The starting design is a 68-residue minibinder with two helices, set against RNA polymerase subunit sigma-24 from Verrucomicrobiales, of which the sequence here may be a single domain. All structures and binding effects described below come from computation, and none has been measured.

Target sequence: MTAATQYGAFPLTRWSIVVSLRDGGDAVQGRLALEELCRIYWKPLYSYARHQGIAPADAEDLTQSFLSFVLEKDLFSAADAALGRLRNYLLTAYSRHIKHWQRQASALKRGGGREVLSIEASSAEGEITIDPADHRTPEAIYQRLCALRIIETAVEQLAQEQQEAGKGRQFQLLRPRLDPSQTGSGNDAELARHLGMSHDAVRQTVTRLRRRFREIMKEIVASTLAHPTEDSVNEELAALRNALMG

Starting binder: SLEKLNILRNDYLAFRGAYHIALLAVEENVPDGEEQERKIQEVKEATKDRLKELKRKIKEEEERIAAQ

Computed backbone of the complex, before any changes:
Amino acid sequence: MTAATQYGAFPLTRWSIVVSLRDGGDAVQGRLALEELCRIYWKPLYSYARHQGIAPADAEDLTQSFLSFVLEKDLFSAADAALGRLRNYLLTAYSRHIKHWQRQASALKRGGGREVLSIEASSAEGEITIDPADHRTPEAIYQRLCALRIIETAVEQLAQEQQEAGKGRQFQLLRPRLDPSQTGSGNDAELARHLGMSHDAVRQTVTRLRRRFREIMKEIVASTLAHPTEDSVNEELAALRNALMG
Amino acid sequence: SLEKLNILRNDYLAFRGAYHIALLAVEENVPDGEEQERKIQEVKEATKDRLKELKRKIKEEEERIAAQ
């Protein structure tokens, strides 16, 4: 099983597998790939609705119904190679989903005559904030959250690989060393003794974990592109960095 | 407020994320060895003051909330 199949140095991406389903590809593999991609985008999509002024309960319902629709329907005819990036396709389609809901909600308000906003303000979805002084657009916040989710997903996948290799405890203790802001702090001698490893073995293990993290990041980024190449993966990484910097 | 604290935490995570990606670029483009380690250290030095400032602001806001 090689990493380079049809698209240069990168394996077939989850996105390219999903696109191939329209031409009789493996439906089970495509469904699994799509589910993994949707886990990346739930929070960015939810946040986008919240920053449009939609109450927490409605934003949750919109995000869930949209992703269920994506999983069950052929939305990907509009996501052909012309768009190139899954995050952009999803935002465009989600914006249409929200507009449809808003037209229906407006009709109900005219018929019912009541404002239905106040209870959602008390909802404790506390990880999403609305700051009027924040000059970023809802679109910019969406892109920033997509970038964060990709990084979080890479850390989660690395953790899972270590757990499956029987190294979960080792990874738990070494995980802070993967955070570049914490390198050089802490007691390496104490950690090495606790792990039963030499200083050099700890250092080599952290280096290997960082290399694997880099590989996972590139794999995830490639999975969100219809036609990944080394150049397009690097372009996407730069775009994600720019979204994070604001 | 909790709103301000959440914004500061998100800014910290975003800056850490951008820093991770900058290190990916160094690790990809510079072979393992002393030069790679030197460039990694340069990125760390360039970002350390911003990370410390964000951590400081987060700690101050946590303390302000706890004093309520």
């Amino acid at each position: 099983m090689t990493a380079a199949t049809q698209y240069g140095a990168f394996p077939l991406t989850r996105w390219s597998i999903v696109v191939s389903l329209r031409d009789g590809g493996d439906a089970v593999q495509g469904r699994l790939a799509l589910e993994e991609l949707c886990r990346i985008y739930w929070k960015p999509l939810y946040s986008y609705a919240r920053h449009q002024g939609i109450a927490p309960a409605d934003a949750e319902d919109l995000t869930q119904s949209f992703l269920s629709f994506v999983l069950e329907k052929d939305l990907f005819s509009a996501a052909d190679a012309a768009l190139g990036r899954l995050r952009n396709y999803l935002l465009t389609a989600y914006s249409r989903h929200i507009k449809h809901w808003q037209r229906q909600a407006s009709a109900l308000k005219r018929g019912g005559g009541r404002e239905v906003l106040s209870i959602e303000a008390s909802s404790a979805e506390g990880e999403i904030t609305i700051d009027p002084a924040d000059h970023r657009t809802p679109e910019a916040i969406y892109q920033r959250l997509c970038a964060l989710r990709i990084i979080e997903t890479a850390v989660e996948q690395l953790a899972q690989e270590q757990q499956e290799a029987g190294k979960g405890r080792q990874f738990q203790l070494l995980r802070p060393r993967l955070d570049p802001s914490q390198t050089g702090s802490g007691n390496d001698a104490e950690l090495a003794r606790h792990l039963g490893m030499s200083h050099d073995a700890v250092r080599q293990t952290v280096t290997r974990l960082r290399r694997r993290f880099r590989e996972i990041m590139k794999e995830i980024v490639a999975s969100t592109l219809a036609h990944p190449t080394e150049d397009s993966v690097n372009e996407e990484l730069a775009a994600l960095r720019n979204a994070l910097m604001g | 407020s909790l709103e301000k604290l959440n914004i500061l935490r998100n800014d910290y995570l975003a800056f850490r994320g951008a820093y991770h990606i900058a290190l990916l670029a160094v690790e990809e483009n510079v072979p393992d060895g002393e030069e790679q380690e030197r460039k990694i250290q340069e990125v760390k030095e360039a970002t350390k003051d911003r990370l410390k400032e964000l951590k400081r602001k987060i700690k101050e806001e946590e303390e302000r909330i706890a004093a309520q």

Helix 1 of the binder supplies most of the interface. Near its beginning, E3 and I7 rest on a target loop at T129 and D131, while D11 pairs with target R136 and R144. Its middle presents A14, F15, A18 and I21 to a largely nonpolar target stretch from L237 to M245. Further along, L24 lies against target R214 and M217, and E27 and E28 form salt bridges with target R214 and K218. Helix 2 makes lighter contact, at target S181 and T183.

Round 1 applies I21→Q to the starting design, and the modelled interaction gets much weaker. Binder I21 sits against target L237, L240 and R241, whereas the glutamine variant cannot be placed reliably at all. A likely reason is that an amide gives up its hydrogen bonds with water on entering this leucine-lined patch and gets little in return.

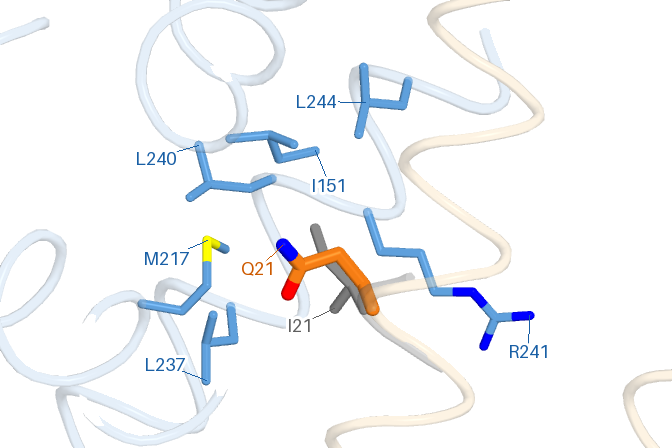
I21→Q overlaid on the earlier pose near target L237, L240 and R241, with the old side chain gray, the new one orange and target residues blue. Each close-up shows one of several predicted models, with close polar atoms joined by dashes; some don't hold up in repeat predictions, and the text doesn't count them.

In round 2, E28→Y is predicted to boost binding greatly. The glutamate paired with target K218 but also lay close to the like charge of target E230. Tyrosine lies against both, and against target F10, V233 and N234 as well, while binder N29 gains a hydrogen bond to target N234. Relief of repulsion and a broad aromatic surface probably outweigh the lost salt bridge. This variant becomes the parent sequence, the best design so far and the basis for further mutations.

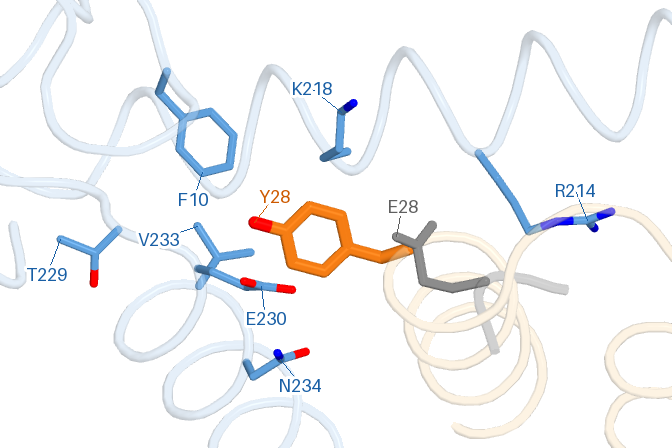
E28→Y among target F10, K218, E230, V233 and N234.

Round 3 combines N6→R, L24→G and E27→K, giving a variant far inferior by the score. No dependable bound arrangement emerges. In the parent sequence, N6 only grazes target T129, but L24 fits among target R214, M217, K218 and L237, and E27 pairs with that same arginine. Glycine removes the nonpolar side chain and tends to loosen a helix, while lysine would face a positive charge. Either could contribute, and the mutations are not separated.

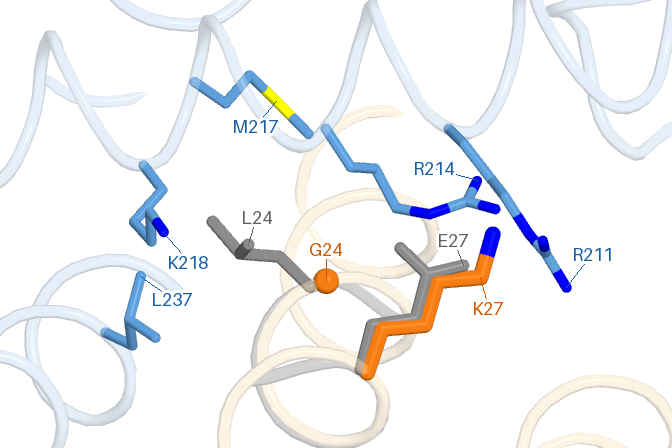
L24→G and E27→K overlaid on the earlier pose beside target R214, M217, K218 and L237.

With L23→V, L24→D and Y28→T, the round 4 variant is expected to be a much weaker binder. V23 preserves the contact with target R214. D24 forms a salt bridge to target K218 but abandons the leucine's other partners, and T28 offers just a hydrogen bond to that lysine. The new polar links seem a poor exchange for extensive packing.

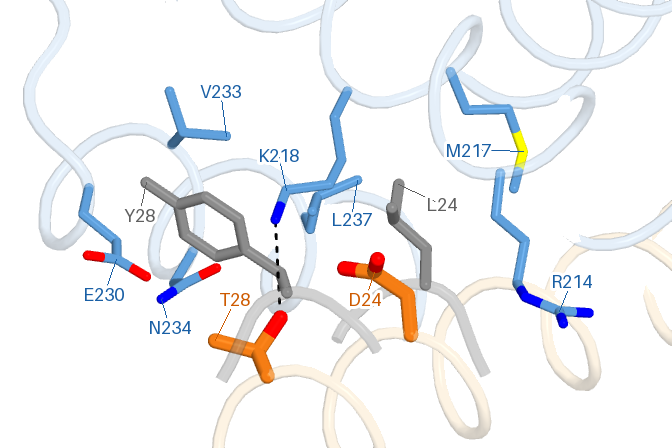
Y28→T and L24→D with target M217, K218, E230, N234 and L237.

Round 5 brings E3→Q, L23→V and K44→Y, and the modelled interaction gets stronger. Where E3 only skimmed the target loop, Q3 hydrogen-bonds to the backbone of target I130. On helix 2, K44 had no persistent partner, but Y44 lies on target P180, and proline rings commonly suit aromatic faces. V23 still meets target R214. Either new contact may explain the gain, which comes despite D11 losing target R136 and Y28 losing target F10. All three mutations enter the parent sequence.

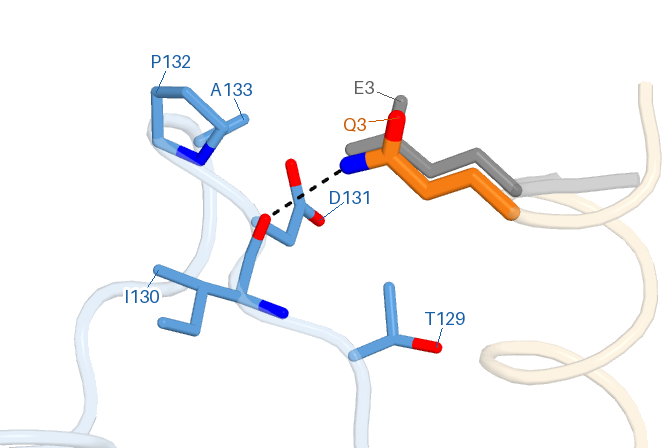
E3→Q beside target T129, I130 and D131.

The round 6 pair, L51→F and K55→M, leaves predicted binding about the same. Both are on helix 2. Phenylalanine touches target P180 as leucine did, so the larger ring finds no additional partner. Methionine gives up the lysine's hydrogen bond to target S181, which suggests that this bond is worth little unless the mutations offset each other. Neither is kept.

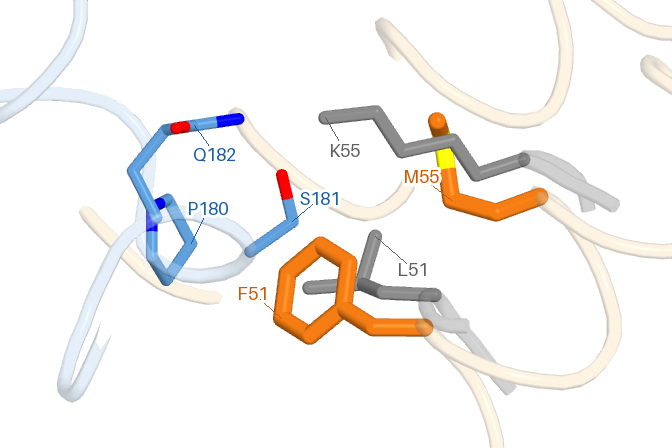
L51→F and K55→M near target P180, S181 and Q182.

N10→W and Q36→D, in round 7, are predicted to diminish binding. Binder N10 hardly reached target R144, whereas tryptophan covers target R144, L145 and L148. However, the neighbouring binder D11 loses its salt bridge to that arginine, so the bulky ring may gain its packing at the expense of a more useful pairing. D36 also drops a faint contact with target R211, and its share in the result is unknown.

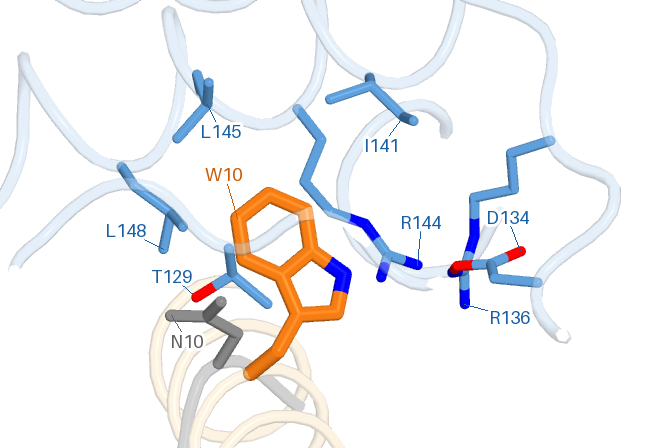
N10→W facing target R144, L145 and L148.

Round 8 introduces N10→E, E27→P and K55→T, and the modelled interaction weakens sharply. E10 stays at the fringe of the interface, and T55 loses the hydrogen bond to target S181. Proline is the most plausible culprit, since it removes the salt bridge to target R214 and lacks the backbone NH that a helix uses for hydrogen bonding. Consistent with a local distortion, binder L24, Y28 and N29 all lose contacts.

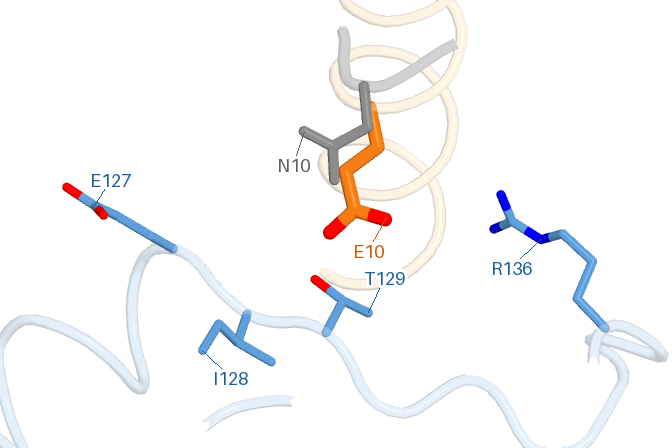
N10→E near target E127, T129 and R136.

In round 9, I7→N with N29→L is inferior by the score. The mutations make opposite trades. Position 7 exchanges packing against target T129 and D131 for a hydrogen bond to the aspartate, while position 29 exchanges its hydrogen bond to target N234 for packing. Binder Y28 also loses touch with that asparagine. The contacts do not reveal which trade costs more.

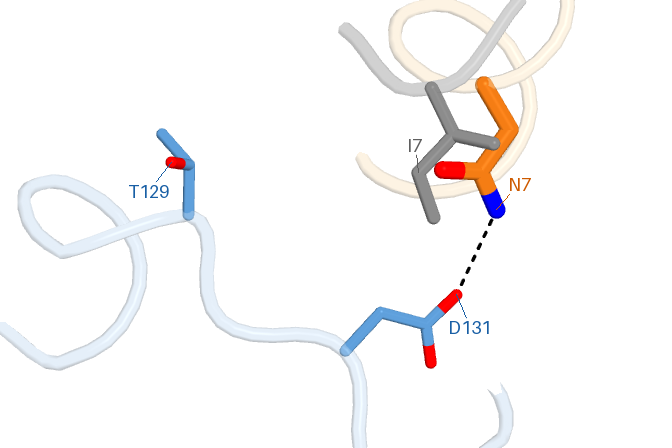
I7→N next to target T129 and D131.

Round 10 makes the single mutation K55→R, with essentially no change in predicted binding. Arginine retains the hydrogen bond to target S181 and also leans on target Q182. One long, positive side chain apparently serves as well as another here, and the parent sequence keeps its lysine.

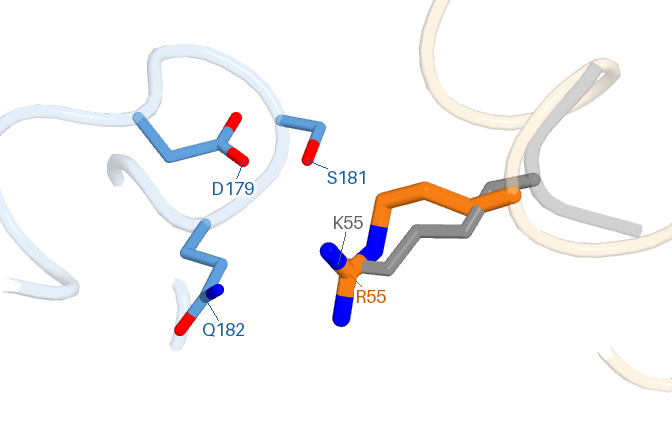
K55→R alongside target D179, S181 and Q182.

Y28→E, in round 11, restores the starting residue and is predicted to diminish binding greatly. The salt bridge to target K218 returns, but so does the proximity to the negative target E230, and packing against target V233 and N234 disappears. This mirrors round 2 in a different background. A salt bridge is evidently best judged together with the charges around it and the packing it displaces.

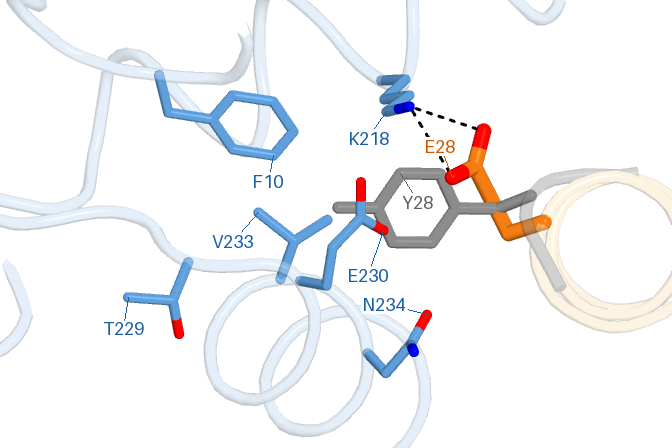
Y28→E amid target K218, E230, V233 and N234.

Round 12 joins F15→Y, I21→E and A22→D, and a much weaker binder is expected. Y15 keeps the contact with target M245. E21 still touches target R241 but leaves target L237 and L240, while D22 forms a salt bridge to the arginine. Elsewhere, binder R16 loses its pairing with target D179. Taken with round 1, the result suggests that position 21 needs a nonpolar side chain even with a positive charge nearby.

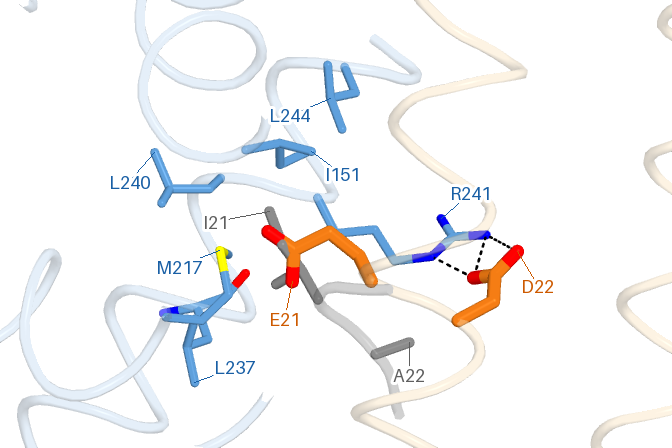
I21→E and A22→D by target L237, L240 and R241.

The round 13 mutations, D11→R and E27→K, make the variant far inferior by the score. In the parent sequence, these acids pair with target R144 and R214 at widely separated points along helix 1. With both charges reversed, the binder has no trustworthy placement, presumably because attraction turns to repulsion at both sites. The cost of either reversal alone is unresolved.

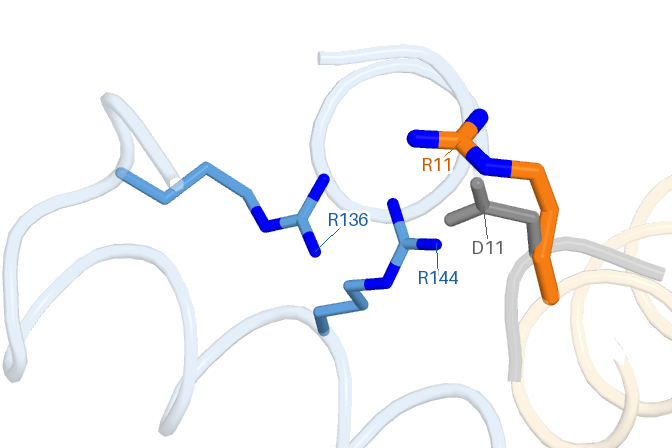
D11→R overlaid on the earlier pose near target R136 and R144.

Round 14 couples L24→F with Y28→E, and the modelled interaction becomes much weaker. Phenylalanine reaches target F213 but lets go of target K218 and L237. Glutamate pairs with target R214 and K218, yet again sits near target E230. Because Y28→E alone carries a large penalty, this round says little about whether position 24 tolerates a ring.

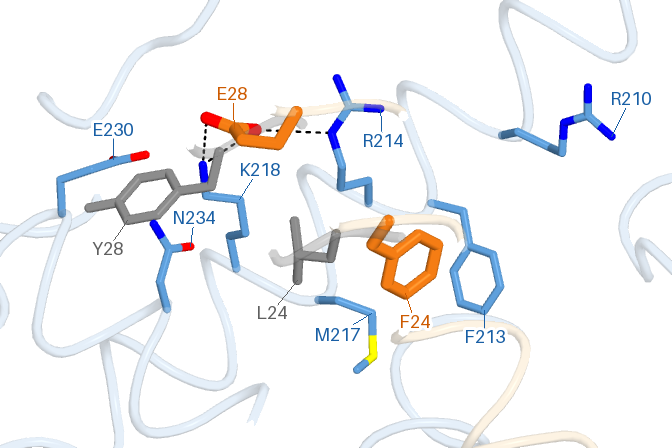
Y28→E and L24→F with target F213, R214, K218 and E230.

For V23→P and L24→M in round 15, the prediction is greatly diminished binding. Methionine keeps the leucine's partners, target R214, M217, K218 and L237, but proline only brushes the arginine that valine rested on. The whole binder shifts, gaining some contacts while I7, R16 and H20 lose theirs with target D131, P180 and M217, respectively. A proline-induced bend in helix 1 is a reasonable explanation, although methionine may contribute.

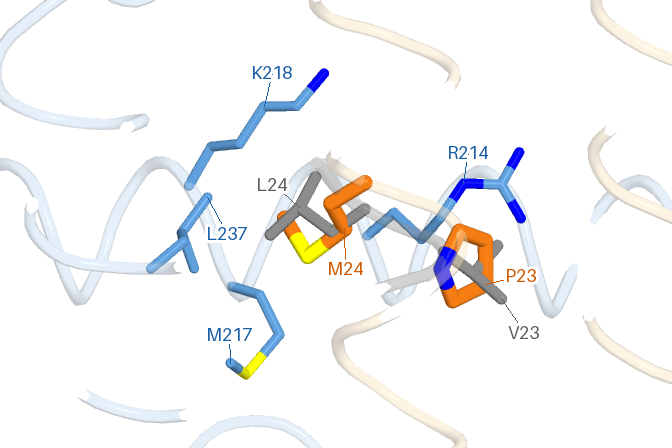
L24→M and V23→P beside target R214, M217, K218 and L237.

Round 16 carries N6→T, D11→W and K55→L, and is expected to yield a far weaker binder. T6 touches target T129 without the asparagine's hydrogen bond, and L55 cannot hydrogen-bond to target S181 as lysine did. W11 forfeits the salt bridge to target R144 and scarcely reaches target R136. Since position 55 lost its bond with little consequence in round 6, removal of the binder's D11 is the likelier cause.

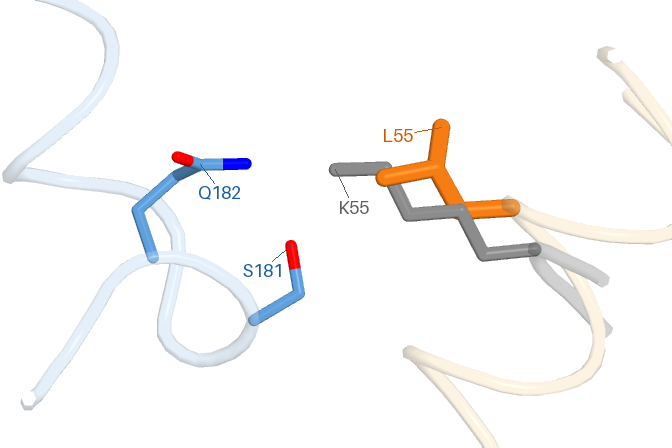
K55→L near target S181 and Q182.

In round 17, R16→F and L24→I are predicted to boost binding. Binder R16 lay on target D179 and P180 and formed a salt bridge with the aspartate. Phenylalanine remains beside target D179 but also reaches the nonpolar target residues I151, L178 and F213. Binder N10 and L13 now settle against target L148, with L13 also meeting target I151. I24 holds target R214, K218 and L237, though not M217. The wider nonpolar contact around F16 probably drives the gain, but neither mutation is tested alone. Both are kept.

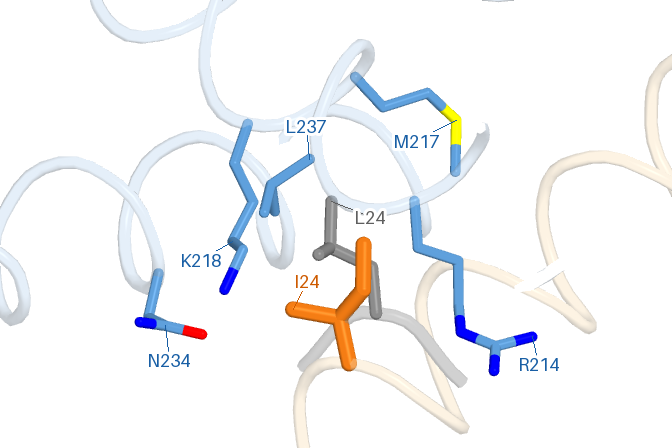
L24→I among target R214, M217, K218 and L237.

The round 17 variant is the best overall and is far superior to the starting design by the score. It carries E3→Q, R16→F, L23→V, L24→I, E28→Y and K44→Y, and its interface is predicted with confidence.

Final binder: SLQKLNILRNDYLAFFGAYHIAVIAVEYNVPDGEEQERKIQEVYEATKDRLKELKRKIKEEEERIAAQ

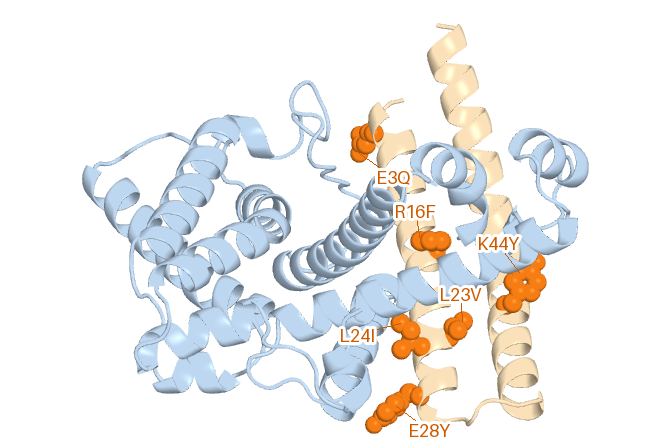
The final complex, with the target pale blue, the binder pale orange and side chains that differ from the start shown as orange spheres.

Against this target, the predictions favor an unbroken first helix with a nonpolar face. That face carries an aromatic F16 for target I151, L178 and F213, an aliphatic I21 for target L237 and R241, and leucine or isoleucine at position 24, against target R214, K218 and L237. The best-supported choices, each isolated by a single mutation, are isoleucine over glutamine at 21 and tyrosine over glutamate at 28. In the final model, Y28 lies along target E230, D231 and N234 and hydrogen-bonds to the aspartate. Binder H20 is also well embedded, against target F213 and M217, although it is never varied.

Around this core, the predictions favor acids at binder positions 11 and 27, facing target R144 and R214. They also support Q3 and Y44 as part of a joint change, with the tyrosine resting on target P180, while positions 51 and 55 appear more permissive. They disfavor polar or charged replacements at 21 and 24, an acid beside target E230, positive charges opposite the two target arginines, and proline or glycine in the contacting stretch of helix 1. A new salt bridge or hydrogen bond is seldom predicted to repay the loss of well-fitted packing.